# Side-chain replacements in a minibinder for a Macrococcus canis capsid protein

The target was a putative minor capsid protein from Macrococcus canis.

Target sequence: MTQLPLSFLIHEMEYHEFYGSDSWDTDLYRDPVTVKNIRFDETTVYSKDLTERKIVANGVVFVDGFHSTPILDYKEESKVYINGKKYIIVKVIPCYQPQSNTIHHYELEVV

Starting binder: HILSAEEIQELIASVRYNIGLVRELSAAGDFGPEMRRKLNDLFVALEKIERQIEAADPVSPELRQAYFELWVLLSRLHRRYREANQ

In silico complex, binder last:
């Protein structure tokens, strides 16, 4: 499949990688990285549970393996800022190129 | 906003490439009935979107969103296929 067309990738995010908690249960984050040419879809994401439908996220960030920069190994619990609003990454879905371990794109579910 | 001619051509090229990909996947023949049906539905929808984009003046935000949703569906089908084969 093609990469996401660049005309869809009109957003940026400030990504703060989570790396643990201190002795006061304060979440610790690495220095921020600006990730350019991403797409943020503010939408309700539901669980795949066939018997119970639960809200698991409030948006999805699409990071394109060719157009977005930089490409990082995104981590759950990390903090992102999009249009000045804070979100927490609750799920990282890597999508690979056909028959390859090369990233095609990421879907980051956020709350 | 109104897409430039270059952006419109990128969009059309993207749709055409993905129509070709869906055709190739469908021809491979190793899918169960559910996956084959989804590929067929996606193929029909992508052909419709291509015609709509080619005919549009301008290419509306709604039409661009409709293709984006088909792109996401293709991505999810590809991920299921990859998981099933690895």
């Amino acid at each position: 499949m093609t990469q996401l067309p660049l005309s869809f990738l009109i957003h940026e995010m400030e990504y703060h990688e989570f790396y643990g908690s201190d002795s006061w249960d304060t979440d610790l984050y690495r220095d921020p990285v600006t990730v350019k040419n991403i797409r943020f879809d503010e939408t309700t994401v539901y669980s795949k549970d066939l018997t119970e439908r639960k809200i698991v996220a409030n948006g999805v960030v699409f990071v394109d393996g060719f157009h977005s920069t930089p490409i990082l190994d995104y981590k759950e619990e990390s903090k992102v800022y999009i249009n000045g609003k804070k979100y927490i990454i609750v799920k990282v879905i890597p999508c690979y190129q056909p028959q390859s371990n090369t990233i095609h794109h990421y879907e980051l579910e956020v709350v | 906003h109104i897409l430039s001619a270059e952006e419109i051509q990128e969009l059309i090229a993207s749709v055409r490439y993905n129509i070709g990909l869906v055709r190739e996947l469908s021809a491979a023949g190793d899918f169960g009935p559910e996956m084959r049906r989804k590929l067929n539905d996606l193929f029909v929808a992508l052909e419709k979107i291509e015609r709509q984009i080619e005919a549009a003046d301008p290419v509306s935000p709604e039409l661009r969103q409709a293709y984006f949703e088909l792109w996401v569906l293709l991505s999810r089908l590809h991920r299921r296929y990859r998981e099933a084969n690895q």

All structures and binding outcomes here were predicted by computer, and none was measured.

## Helix 1 and its neighbors on helix 3

The first variant combined p.Leu21Glu in binder helix 1 with p.Arg82His in helix 3. Leu21 had rested against target Met1, while Arg82 had lain against target Tyr96 and hydrogen-bonded to the backbone of Gln97 and Ser100. With both replacements, the binder was predicted to hold the target more firmly, and this variant became the baseline. Glu21 kept the Met1 contact and added a hydrogen bond to its backbone, whereas His82 made no lasting contact. The new bond may have helped, but neither replacement was tested alone.

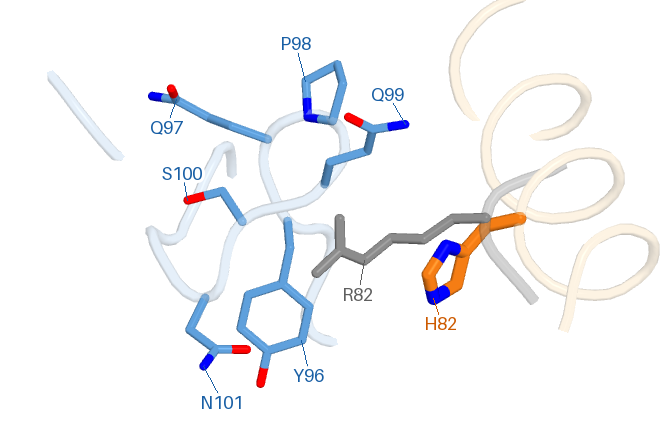
The p.Arg82His site beside target Tyr96 through Asn101, with the old side chain gray, the new one orange and target residues blue. Here and below, any dashes link polar atoms that lie close in one sampled model; the text goes by what most predictions agree on, which may be fewer bonds.

Next came p.Leu11Met in helix 1, where leucine had touched target Pro5 and Phe8. Predicted binding was essentially unchanged, and the baseline stayed. Met11 kept only the Phe8 contact, suggesting that a flexible hydrophobic chain could serve here without reaching Pro5.

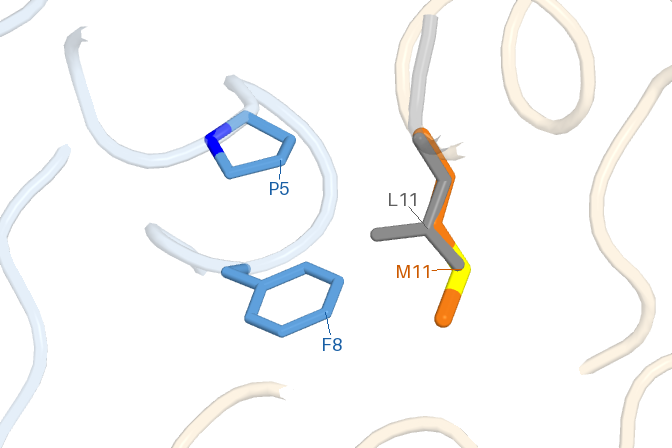
The p.Leu11Met site with target Pro5 and Phe8.

Another variant paired p.Leu11His, at that same Pro5 and Phe8 contact, with p.Leu74Ala, where the helix 3 leucine had met target Met1. The pair was predicted to hurt binding greatly and was dropped. His11 touched Phe8 and hydrogen-bonded to target Ser7, but Ala74 had no stable partner. Binder Glu21 also lost its packing against Met1, and binder Asn18 and Trp71 lost their bonds to the target Thr2 backbone. The smaller alanine may have left the target's N-terminus poorly supported, though histidine could have contributed.

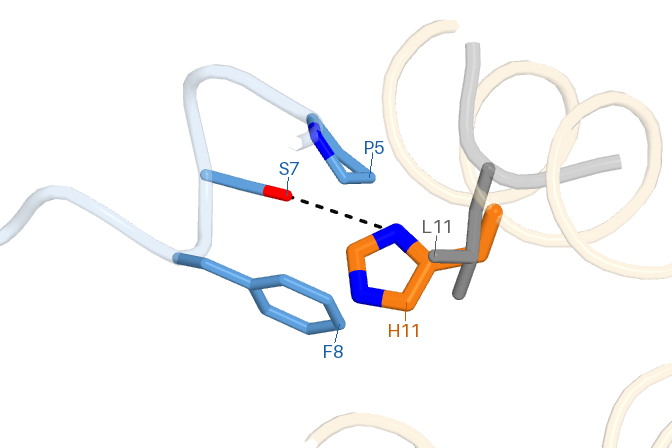
The p.Leu11His site with target Pro5, Ser7 and Phe8.

Leu11, beside target Pro5 and Phe8, was then changed by p.Leu11Phe, together with p.Arg64Tyr at a helix 3 position that had only grazed Phe8. Afterward, the binder was expected to bind more loosely, so neither was kept. Phe11 retained Phe8, Tyr64 lay against target Ser7 and Phe8 and hydrogen-bonded to Ser7, and binder Ser14 picked up Pro5. These added contacts did not explain the decline.

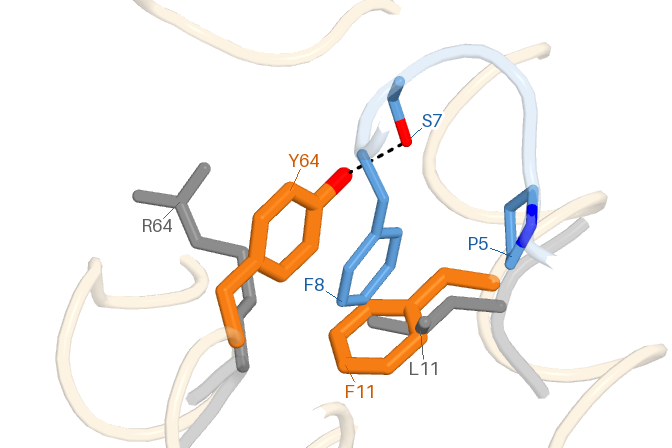
The p.Leu11Phe and p.Arg64Tyr sites with target Pro5, Ser7 and Phe8.

## Helix 3 along the target's strands and Phe8

The replacement p.Phe68Ile altered a helix 3 ring that had touched target Leu4, Phe8, Arg39, Asp41 and Phe62. With it, the binder was predicted to hold the target far less firmly, and Phe68 stayed. Ile68 reached only Phe8 and Arg39. Although also hydrophobic, its shorter, branched chain probably could not span the surface that the flat ring had covered.

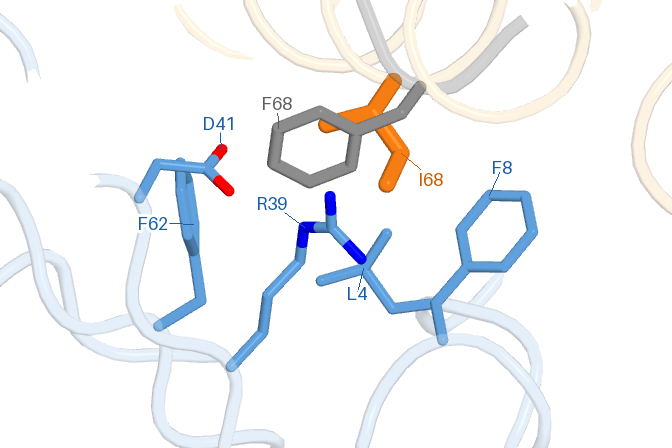
The p.Phe68Ile site with target Leu4, Phe8, Arg39, Asp41 and Phe62.

In the baseline, binder Ser75 touched target Met1 and hydrogen-bonded to His105. Modeled binding fell after p.Ser75Asn, which was set aside. Asn75 bonded to both His105 and target Glu107 but lost Met1. The extra polar bond may not have repaid the lost packing and the cost of stripping water from an amide.

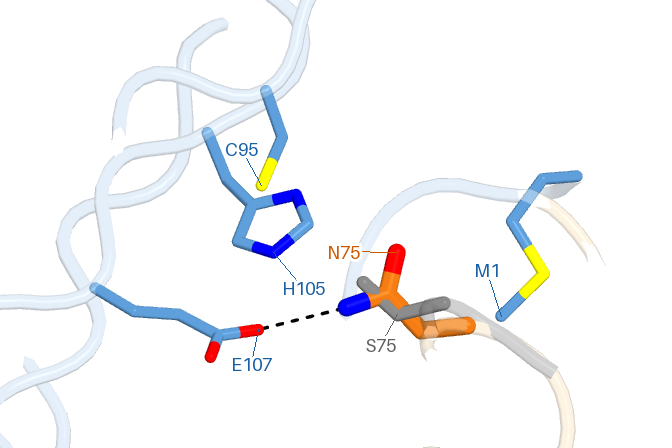
The p.Ser75Asn site with target Met1, Cys95, His105 and Glu107.

The replacements p.Gln65Tyr and p.Tyr67Glu came together in helix 3. Gln65 had hydrogen-bonded to target Arg39, and Tyr67 had leaned on target Phe8. The change was predicted to hurt binding severely and was not kept. The model could not place the binder reliably, so no new contacts could be read. Putting a charge beside Phe8 and crowding Arg39 were both plausible causes.

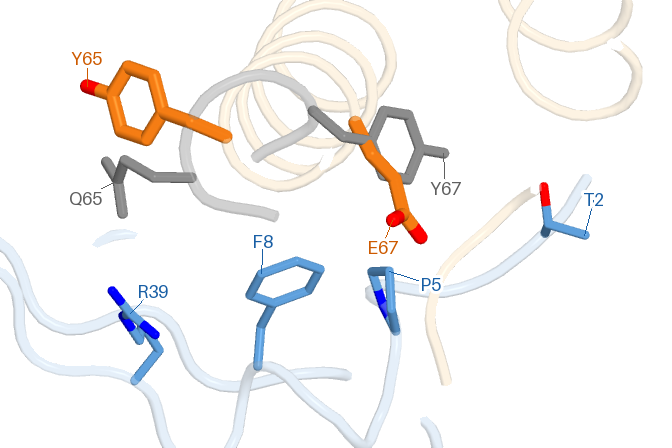
The p.Tyr67Glu and p.Gln65Tyr sites with target Thr2, Pro5, Phe8 and Arg39.

The pair p.Leu11Ala and p.Tyr67Met changed two binder residues that had touched target Phe8, with Leu11 also reaching Pro5. After these replacements, the binder was expected to bind far more loosely, and the baseline stood. No dependable arrangement of the complex emerged. Shortening one side chain and removing the other's ring may have left too little nonpolar surface around Phe8.

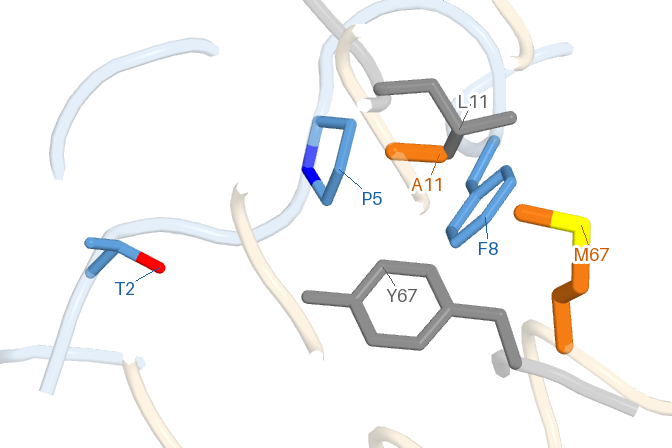
The p.Leu11Ala and p.Tyr67Met sites with target Thr2, Pro5 and Phe8.

## The target's N-terminus and nearby helix

Binder Leu74, which lay against target Met1, was changed alone by p.Leu74Asn. The binder was then predicted to hold the target less firmly, so leucine was retained. Asn74 made no persistent contact, and binder Asn18 lost its bond to the target Thr2 backbone. Asparagine is close to leucine in size but polar, which probably made it a poor partner for methionine.

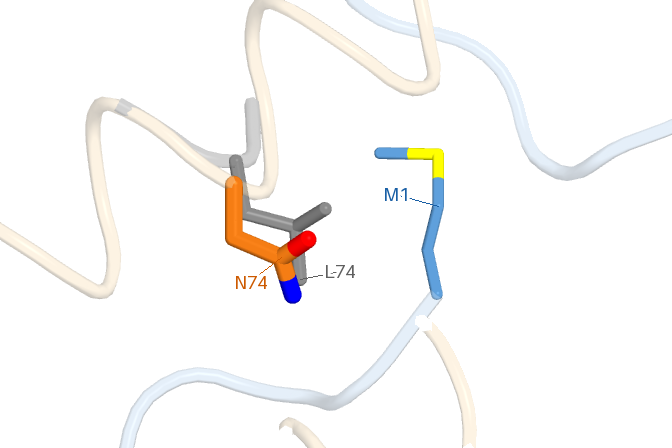
The p.Leu74Asn site with target Met1.

The next variant joined p.Glu7Ile in helix 1 with p.Leu74Tyr. Glu7 had only brushed target Ser7, while Leu74 had supported Met1. Predicted binding dropped sharply, and both were discarded. The binder's position was too uncertain to assign contacts. Tyrosine may have been too bulky for the leucine's space, although an effect of Ile7 could not be excluded.

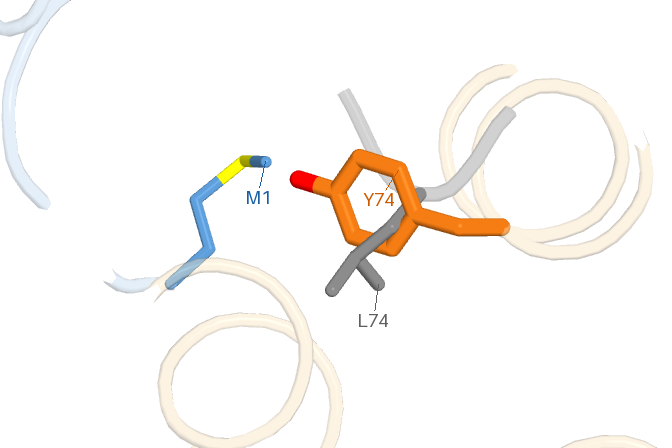
The p.Leu74Tyr site with target Met1, shown with the variant laid onto the baseline's pose.

In another pairing, p.Leu3Phe altered a binder loop residue that had scarcely reached target Ser7, and p.Tyr67Arg replaced the ring beside target Phe8. The change was predicted to hurt binding greatly and was not adopted. The model gave no trustworthy docking. All three variants lacking Tyr67 had fared this way, suggesting that its ring mattered, but each also carried a second replacement.

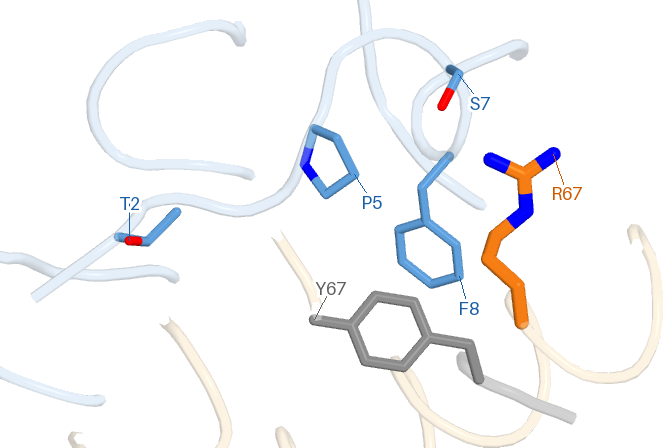
The p.Tyr67Arg site with target Thr2, Pro5, Ser7 and Phe8.

The single replacement p.Leu74Asp returned to the binder's contact with target Met1. Afterward, the binder was expected to bind far more loosely, and the baseline remained. No reliable bound position was found. Aspartate fared worse than the similarly shaped asparagine, probably because a charge is even costlier than a neutral amide to bury in nonpolar surroundings.

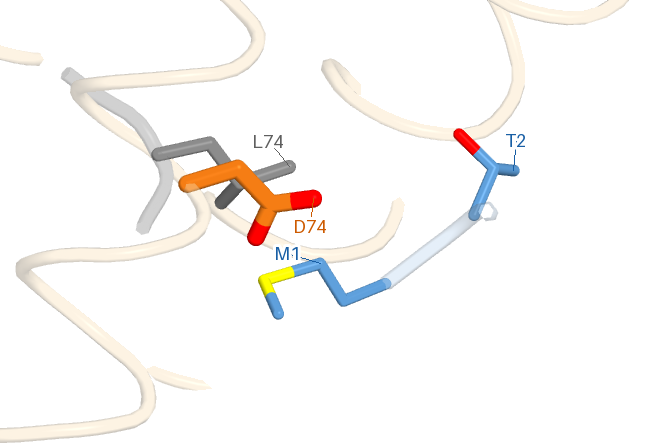
The p.Leu74Asp site with target Met1 and Thr2.

## Contacts at target Arg39, Phe62 and Met1

One variant combined p.Tyr17Arg with p.Phe68Tyr. Tyr17 in helix 1 had covered target Met1 and Thr2, and Phe68 had spanned target Leu4, Phe8, Arg39, Asp41 and Phe62. With this pair, the binder was predicted to hold the target less firmly, so it was dropped. Arg17 kept only Thr2. Tyr68 added hydrogen bonds to Arg39 and Asp41 but lost Phe62, and binder Trp71 lost target His104. The new bonds apparently did not offset the lost packing, though either replacement could have been responsible.

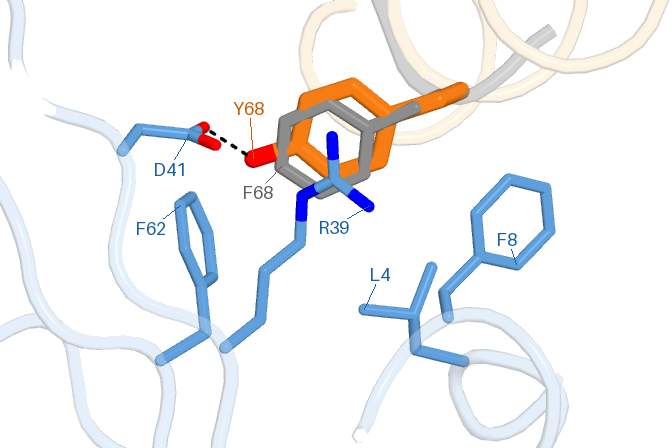
The p.Phe68Tyr site with target Leu4, Phe8, Arg39, Asp41 and Phe62.

Binder Gln65, the hydrogen-bond partner of target Arg39, was then changed alone by p.Gln65Trp. Modeled binding fell steeply, and glutamine stayed. Trp65 made only glancing contact with Arg39 and Asp41. As the earlier tyrosine variant had also hinted, this charged patch seemed to suit a slender polar chain better than a large ring.

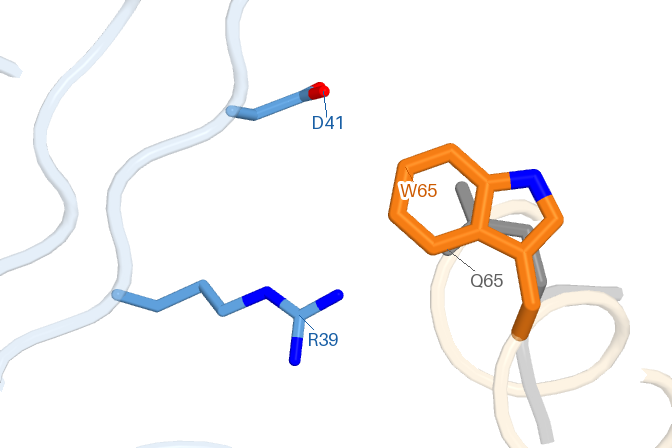
The p.Gln65Trp site with target Arg39 and Asp41.

The replacements p.Val72Ile and p.Leu74Met altered helix 3 residues that had touched target Phe62 and Met1, respectively. The change was predicted to hurt binding and was not carried forward. Ile72 still met Phe62, but Met74 hardly reached Met1. Position 74 may have needed leucine's shape as well as its hydrophobicity, though the larger Ile72 could also have cost something.

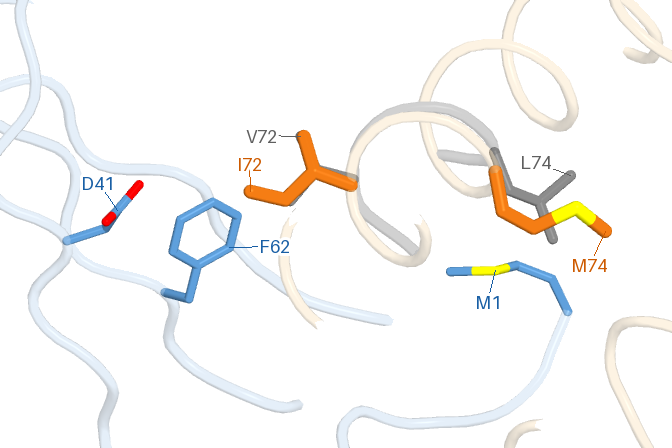
The p.Val72Ile and p.Leu74Met sites with target Met1, Asp41 and Phe62.

In helix 1, p.Leu11Lys was paired with p.Tyr17Gln. Leu11 had touched target Pro5 and Phe8, and Tyr17 had touched Met1 and Thr2. After both replacements, the binder was expected to bind far more loosely, and neither was kept. The model did not settle on a credible complex. Making two packing residues charged or polar probably weakened this helix's hold, with their separate shares unknown.

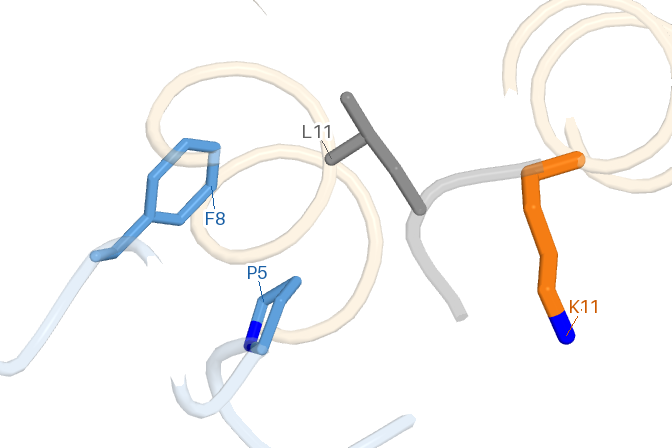
The p.Leu11Lys site with target Pro5 and Phe8, shown with the variant laid onto the baseline's pose.

## The target's Pro98 loop and Ser7–Phe8 edge

The next variant combined p.Ser75Trp with p.His82Arg, restoring the original arginine. Ser75 had touched target Met1 and bonded to His105, while His82 had lacked a regular partner. With this pair, the binder was predicted to hold the target more firmly, and it became the baseline. Trp75 lay against target Pro98, His104 and His105. Arg82 met target Tyr96 and hydrogen-bonded to Asn101 and the Ser100 backbone. Elsewhere, binder Glu10 gained a bond to target His67, while binder Asn18 and Glu21 lost theirs to the target's N-terminal backbone. Broad ring packing and arginine's reach probably outweighed those losses, but the credit could not be divided.

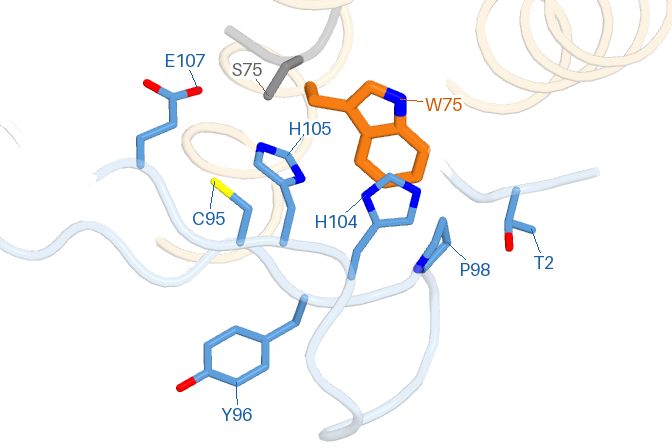
The p.Ser75Trp site with nearby target residues, including Pro98, His104, His105 and Glu107.

In that baseline, binder Glu21 only skimmed target Pro98. Predicted binding improved after p.Glu21Phe, and this variant became the baseline in turn. Phe21 rested against Pro98, while binder Arg76 gained contact with target Glu107 and binder Arg64 lost contact with Phe8. Aromatic faces pack well against proline rings, which likely suited this position once the glutamate's bond to Met1 was gone.

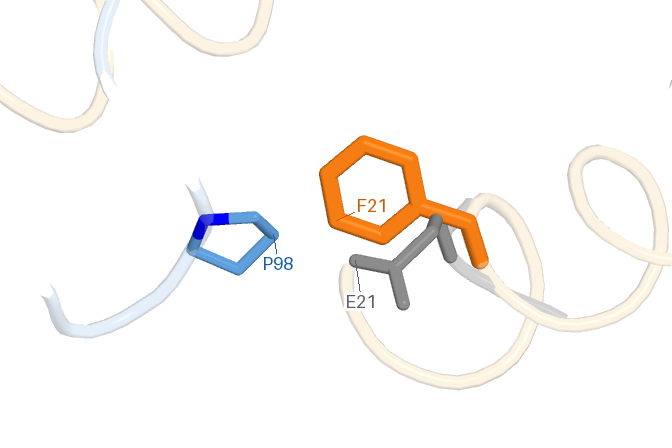
The p.Glu21Phe site with target Pro98.

The replacement p.Arg64Lys changed a binder residue now only marginally in touch with target Phe8. It was predicted to be about neutral for binding, so the baseline stayed. Lys64 touched target Ser7 and Phe8 and hydrogen-bonded to the Ser7 backbone. Binder Glu7 also gained Ser7, and binder Trp71 gained target Phe62. As with Tyr64, more contacts brought no computed advantage, for reasons the structure did not reveal.

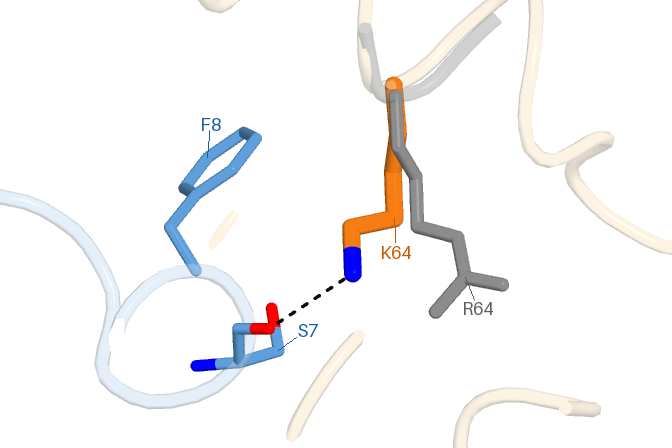
The p.Arg64Lys site with target Ser7 and Phe8.

## The resulting complex

The best design was the baseline carrying Phe21, Trp75 and the restored Arg82. It differed from the start only by p.Leu21Phe and p.Ser75Trp, had a confidently modeled interface, and was predicted to bind far better.

Final binder: HILSAEEIQELIASVRYNIGFVRELSAAGDFGPEMRRKLNDLFVALEKIERQIEAADPVSPELRQAYFELWVLLWRLHRRYREANQ

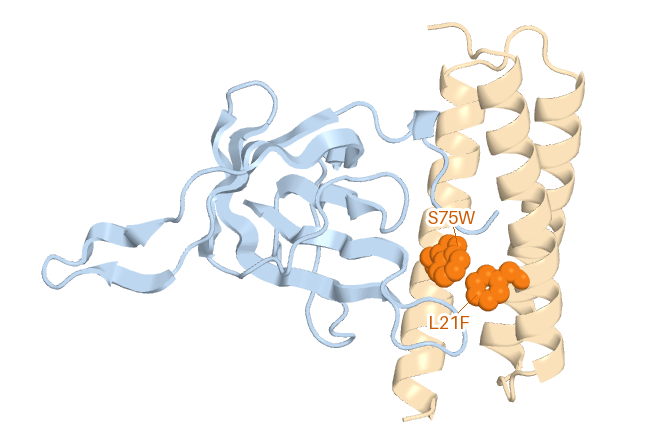
The whole final complex, with the target pale blue, the binder pale orange and side chains that differ from the start as orange spheres.

## What this target wants from a binder

The predictions favored a nonpolar center, with binder Phe68 spanning target Leu4, Phe8, Arg39 and Phe62, supported by binder Trp71 and Val72. Around target Phe8 they favored leucine or methionine at binder position 11 and, on evidence from paired replacements, tyrosine at 67. Binder Tyr17 covered target Met1 and Thr2. Leucine was preferred at 74 in every comparison, even though its Met1 contact was not evident in the final model.

Near target Pro98, the predictions favored aromatic rings: phenylalanine at binder position 21 and tryptophan at 75, the latter tested only alongside Arg82. Long polar side chains served the rim. Binder Gln65 bonded to target Arg39, binder Glu10 to target His67 and the Leu6 backbone, and binder Arg76 and Arg79 formed salt bridges with target Glu107. Binder Arg82 reached the target's Ser100 and Asn101, although it was never shown to be essential.

The predictions disfavored a smaller side chain at 68, a bulky ring at 65, and polar or charged residues at 74. They also gave no reward for extra contacts at 64, or for hydrogen bonds gained at 68 and 75 where packing was lost.